# Designing a minibinder for an ABM domain-containing protein from Micromonosporaceae

Target sequence: MTEHVLSVTSATVPPESEAAVVAAYRTATEALPHMVLRTFLAKGEANEWRITTLWRSREQLEAYRRSVPTTAAVKIFKDVGAEPTVAIFDVVHETSAE

Starting binder: NNDDDEVIPFSVPLGPGVQLHVFVFFEEDEEDEDYDYVYIFFQLYDDNAPIRNRSYRKRVRSEEARRLRRALEEALAAGDPEAALQLLLELLQ

The two are predicted to dock like this:
């Protein structure tokens, strides 16, 4: 049984800022804390970009959020002038390919 | 709540607009009860640069882990995050 949580940080990123977002994400994810299991940077339609992160627990995510001025995901988007939003989901079930 | 969820966070100002955020985790070695793991995560916030991270893992005897945890908590309770950072840097030597 899992107590993991997903955080999804989303923003509209204009095409001229895409390279900066990718570069900042690469730098910010060169090492990950023990409390992060996995992270993704994805581009959707209409210039929507998302940083999705799987955290070990809600408690650890909240400890991180309280400890920094903004999450790394929020800072990445704000640094290019975007206005990110954050949604947090409890992981109800998880399946992985072998 | 289990031991994997417990984190000791603190921050150290390094200059104007530059702050080092530190997260320390203690986790028992399930294979050997005499040892613990200390995970250390550094996250550098710089107003004029992208975030940079470093992570480390150190296996220590459980009594050493307890002494380290207590020393970190005491330094932070005294308002001395620079002393807390020094303890971690010495561990990583």

All structures here are predicted, and each verdict on binding comes from scoring the modelled interface, not from measurement.

## Mutant 1

What happens when the starting binder takes F23V and N53H?

The calculation strongly disfavors the pair and cannot place the mutant reliably. In the parent, F23 on strand 2 lies against target M35, Y64 and S67, while N53 on strand 4 hydrogen-bonds to the backbone of target A28 and A31. Valine may be too short, or histidine may miss those bonds. The starting binder remains the parent.

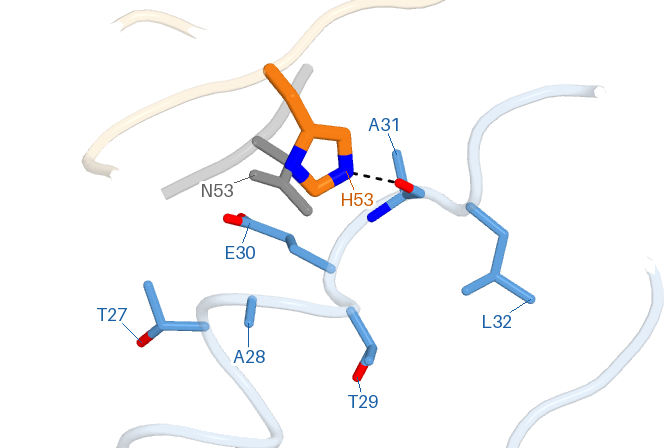
N53H beside target residues T27 to L32, with the old side chain gray, the new one orange and the target blue. Throughout, dashed lines are the polar contacts of just the one model drawn; a bond that most other predictions lack is treated as absent in the text.

## Mutant 2

How do F41N, Y45H, D47E and S62R fare together?

They are expected to enhance affinity, and this mutant becomes the parent. On binder strand 3, N41 keeps target P33 but loses L32. H45 retains only target V68, giving up tyrosine's hydrogen bonds to target Y64 and the T70 and A72 backbone. Binder E47 grazes target K75, and helical R62 has no lasting partner. Binder S55 gains a bond to the target's L32 backbone as N53 loses its bond to target A31. These contacts do not readily explain the improvement.

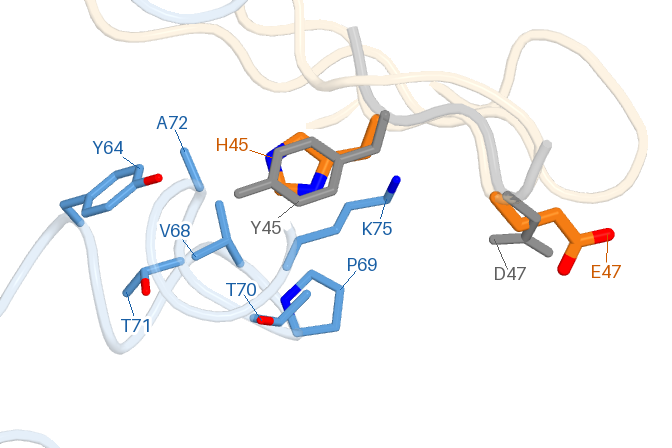
Y45H and D47E near target Y64, V68, T70, A72 and K75.

## Mutant 3

What if N41F and E47D restore two original residues?

The reversal is predicted to be neutral, so the parent stays. Binder F41 regains target L32, S55 loses its bond there, and D47 still skims target K75. The earlier gain therefore probably owes more to Y45H or S62R, of which only the former touches the target.

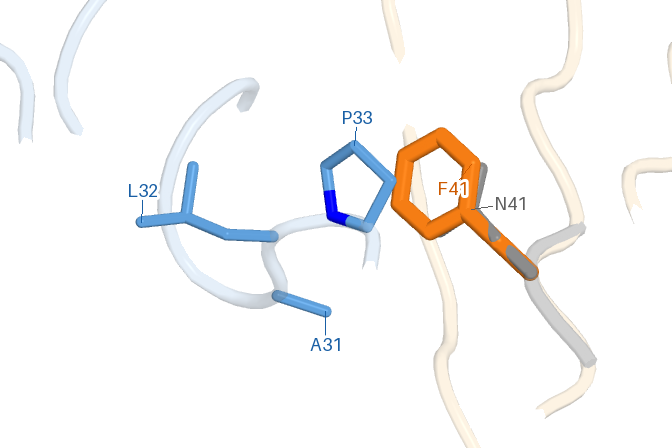
N41F beside target A31, L32 and P33.

## Mutant 4

Where do F23L, D46Q and N53D lead?

The mutant is far inferior by the score, has no dependable binding geometry, and is dropped. Leucine lacks the flat ring that meets target M35 and Y64. The parent's D46 bonds to target K75 through its backbone, but glutamine removes a complementary charge. Aspartate cannot replace binder N53 as a hydrogen-bond donor to the target's A28 backbone. Any of these could contribute.

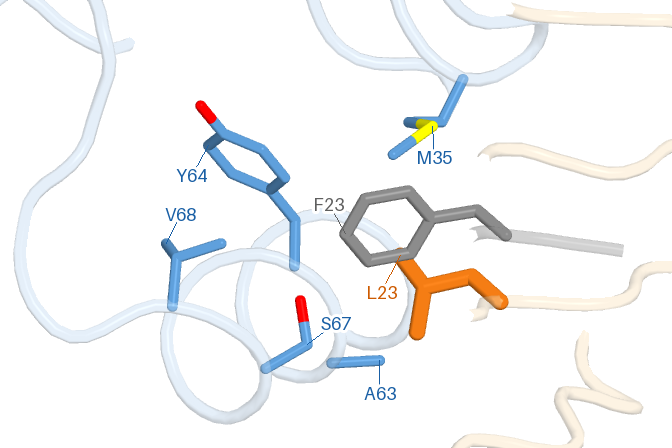
F23L among target M35, Y64 and S67.

## Mutant 5

What is the effect of Y39I with H45Q?

The score is essentially level, and the parent is kept. On strand 3, binder I39 contacts target H34 as tyrosine did. Binder Q45 trades target V68 for P69 and a bond to the T70 backbone, while binder N41 gains a bond to the target's H34 backbone. Neither edited position seems to require a ring.

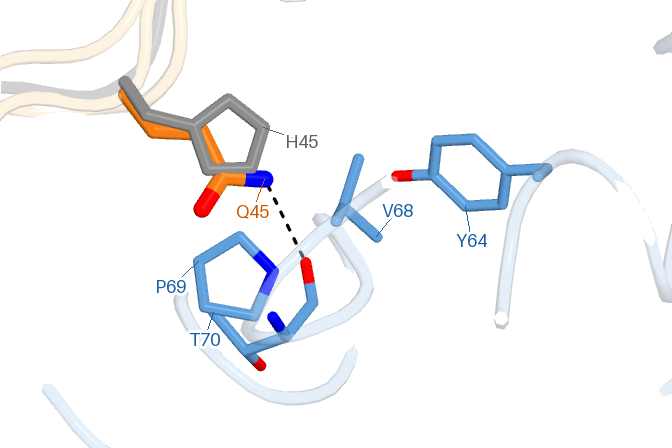
H45Q near target V68, P69 and T70.

## Mutant 6

How does the binder respond to V7I, Q19R and F25H?

The calculation favors all three together, and they carry forward. In the binder's opening loop, the longer I7 rests against target Q60 and A63, where valine only brushed A63. On strand 2, H25 keeps target H34 but leaves Q60, and R19 makes no lasting contact. Binder D5 also gains a hydrogen bond to target T2. Fuller loop contact or greater polarity at binder position 25 may help.

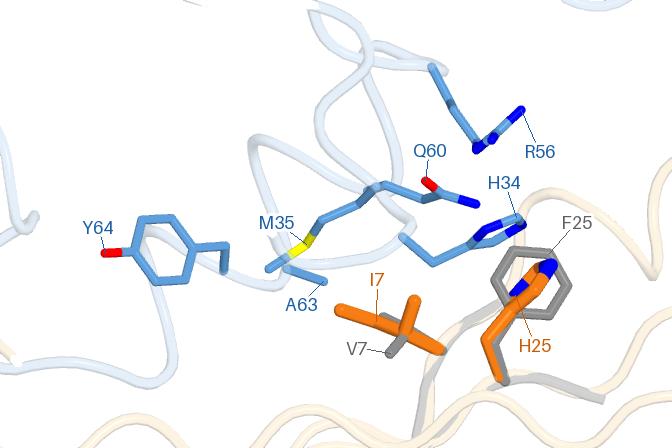
F25H and V7I near target H34, M35, Q60 and A63.

## Mutant 7

What follows from I7V and H25Q?

This mutant is superior by the score and becomes the parent. Binder Q25 stays against target H34 and adds hydrogen bonds to target Q60 and the M35 backbone. Binder V7 now meets target M35 and Q60, and E27 settles against target H34. Glutamine's flexible amide, which both donates and accepts hydrogen bonds, is the likelier cause, though it is not tested alone.

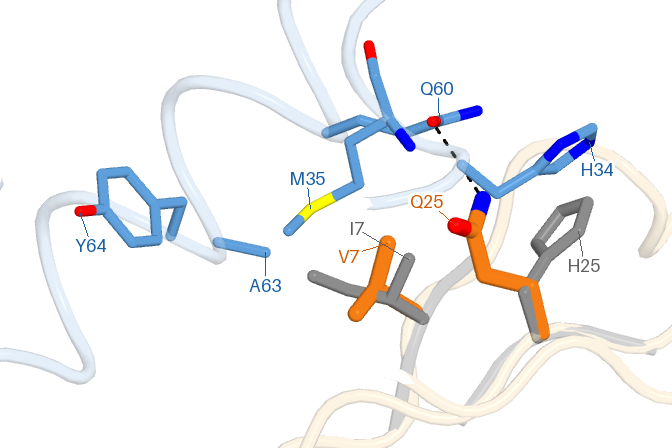
I7V and H25Q beside target H34, M35 and Q60.

## Mutant 8

What do Q25Y, P50L and S55V do?

They are predicted to be strongly deleterious, leaving the binder's placement uncertain, and are discarded. Tyrosine replaces the bonding amide at binder position 25. Leucine may loosen the loop where the parent's P50 meets target A24 and T27, and valine lacks the hydroxyl of S55, which bonds to the target's L32 backbone.

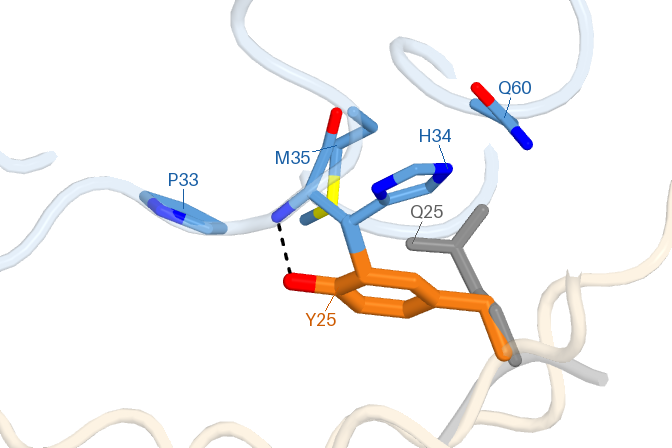
Q25Y beside target H34, M35 and Q60.

## Mutant 9

How does the set Q25F, Y39N, N41F and I51V compare?

It is expected to reduce affinity sharply, so the parent stands. Binder F25 touches target H34 and M35 without glutamine's hydrogen bonds. In the loop, binder V51 keeps target A72 but loses K75 and A28, including a backbone-to-backbone bond with A28. Binder N39 and F41 retain target H34 and P33 respectively, so suspicion falls mainly on Q25F and I51V.

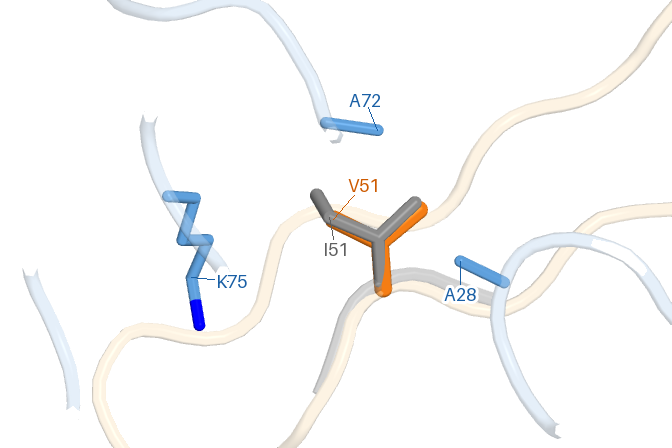
I51V among target A28, A72 and K75.

## Mutant 10

What comes of N41I and Q43W on strand 3?

The pair is heavily disfavored by the calculation, which finds no trustworthy arrangement, and is set aside. The parent's N41 contacts target P33, and its Q43 hydrogen-bonds to target Y64. Since binder position 41 has already accommodated phenylalanine, tryptophan crowding Y64 is the more plausible problem.

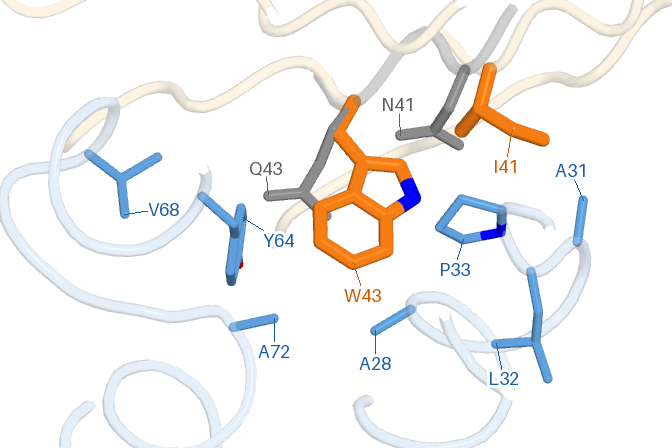
Q43W and N41I near target L32, P33 and Y64.

## Mutant 11

What results from F23L, A49M, N53E and S55A?

The mutant is much inferior by the score, with no reliable docking, and the parent remains. It loses the ring facing target Y64 and the side-chain donors suited to the target's A28 and L32 backbone. Methionine also adds bulk where the parent's A49 backbone bonds to target K75. These effects cannot be separated.

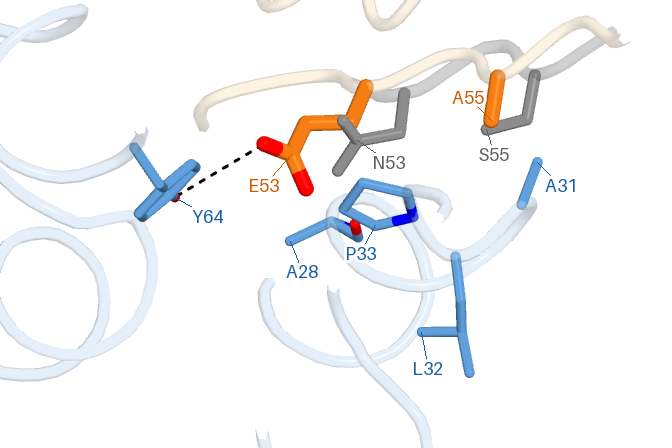
N53E and S55A near target A28, A31 and L32.

## Mutant 12

How are E6I, Q25R and Y39W judged?

They are predicted to be highly deleterious and are not kept. Binder R25 hydrogen-bonds to target H34 but abandons M35 and Q60, while binder E27 loses H34. Binder W39 still touches that histidine, and position 6 has no steady partner before or after. The larger side chains may disrupt the polar network around it.

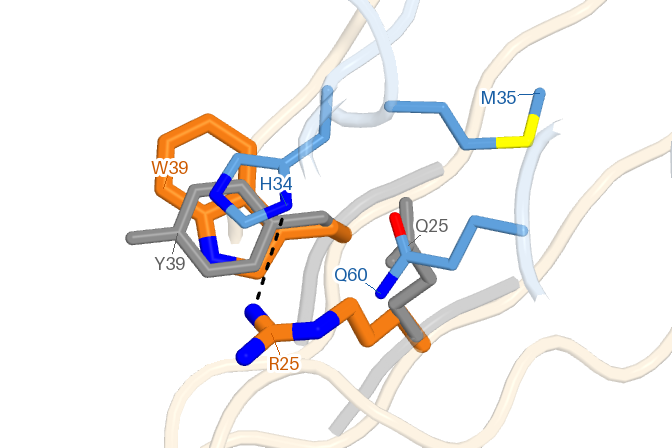
Q25R and Y39W around target H34, M35 and Q60.

## Mutant 13

What is the verdict on F23M, E27A and Q43L?

A large reduction in affinity is expected, so the parent is retained. Binder M23 keeps target M35 and Y64 but loses S67. Binder A27, on strand 2, cannot reach target H34, and L43 touches target Y64 without hydrogen-bonding. Nonpolar contact apparently fails to replace those polar partnerships.

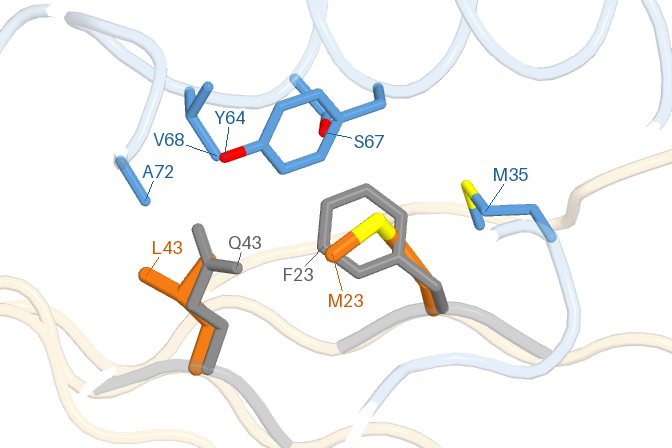
F23M and Q43L near target M35, Y64 and S67.

## Mutant 14

How do Y39N, E47D, A49D and R52Q perform?

The calculation disfavors them by a wide margin, and none carries forward. On strand 4, binder Q52 loses arginine's salt bridge to target E30 and only grazes target T27. Binder D49 keeps the backbone bond to target K75, and D47 stays marginal. Binder N39 gains a bond to target H34, but Q25 loses H34 and its bond to target M35. Both the missing charge and this rearrangement could matter.

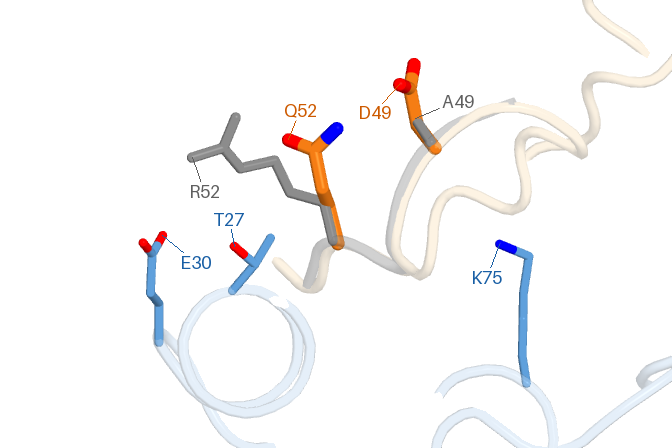
A49D and R52Q near target T27, E30 and K75.

## Mutant 15

What changes with F23H and A49V?

The mutant is inferior by the score and is passed over. Binder H23 keeps target M35 and Y64 and hydrogen-bonds to S67. Binder V49 preserves the backbone bond to target K75, though neighboring I51 loses its side-chain contact with target A28. A polar ring may suit the M35–Y64 patch less well, or valine may disturb the loop.

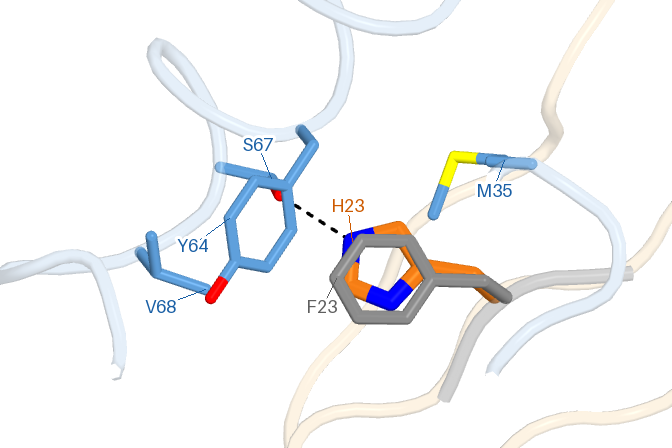
F23H among target M35, Y64 and S67.

## Mutant 16

Where do E27V, Q43M and E47Q leave the binder?

They are predicted to be deleterious, and the parent holds. Binder V27 gives up the hydrogen bond to target H34 and hardly reaches it. Binder M43 lies against target Y64 and V68 without bonding, and Q47 remains peripheral to target K75. As in mutant 13, the missing hydrogen bonds are a plausible cause.

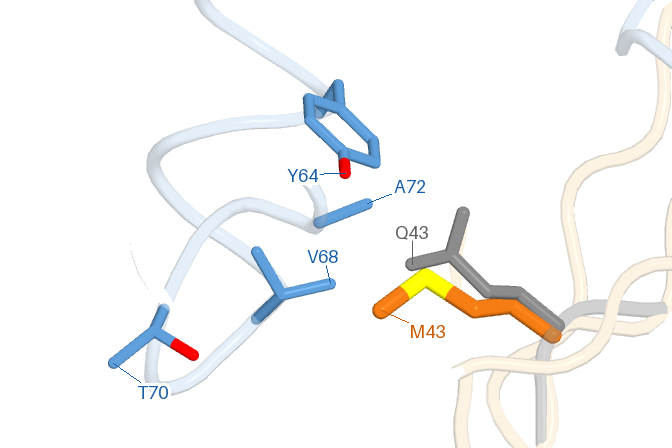
Q43M beside target Y64 and V68.

## Mutant 17

What about D4S, F23Y, Y39S and D46E?

They are expected to reduce affinity greatly, yield no credible complex, and are dropped. The parent's D4 and D46 only skim target Q60 and K75 respectively. More suspect are the hydroxyl that F23Y adds near target M35 and Y64, and the shrinking of binder Y39 beside target H34.

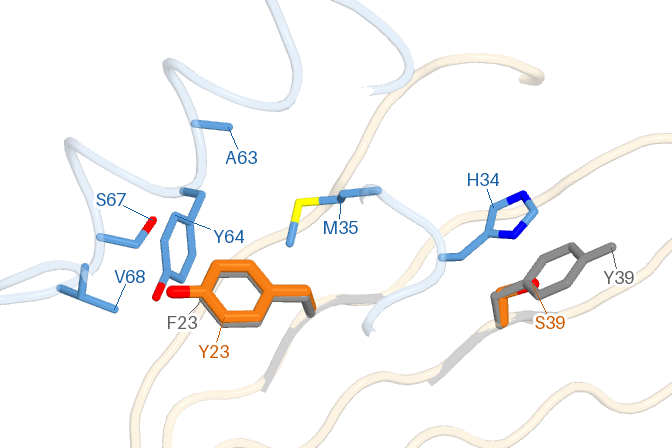
F23Y and Y39S, laid onto the parent's pose, near target H34, M35 and Y64.

## The best design and what the target wants

Mutant 7 is best overall, far superior to the start by the score, with a confidently predicted interface. It carries Q19R, F25Q, F41N, Y45H, D47E and S62R.

Final binder: NNDDDEVIPFSVPLGPGVRLHVFVQFEEDEEDEDYDYVYINFQLHDENAPIRNRSYRKRVRREEARRLRRALEEALAAGDPEAALQLLLELLQ

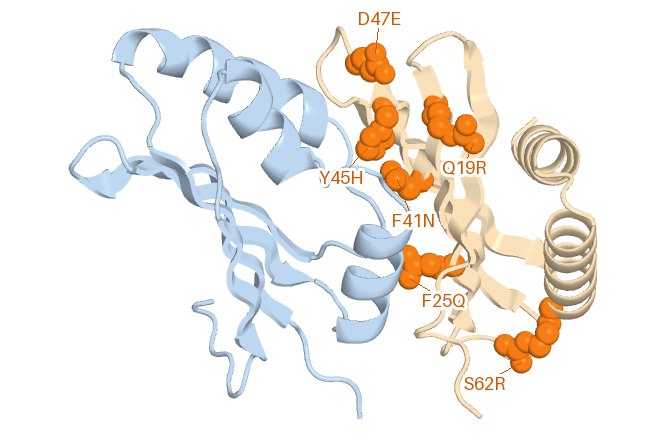
The final complex, with the target pale blue, the binder pale orange and side chains that differ from the start as orange spheres.

Because edits always come in groups, preferences at single positions are inferences. The predictions favor a nonpolar ring, binder F23, against target M35 and Y64; every mutant replacing it scores lower. Around it they favor well-fitted polar side chains: binder Q25 for target Q60 and the M35 backbone, E27 for target H34, and Q43 for target Y64.

Along the target's A24–L32 stretch, they favor binder P50 and I51 for nonpolar contact, positively charged R52 opposite target E30, and the small donors N53 and S55 facing the target backbone. Binder positions 39, 41 and 45 allow some latitude, accepting tyrosine or isoleucine, asparagine or phenylalanine, and histidine or glutamine, respectively.

The calculations argue against aromatic or arginine replacements for binder Q25, nonpolar replacements for E27 and Q43, acids at position 53, and removing the charge at position 52.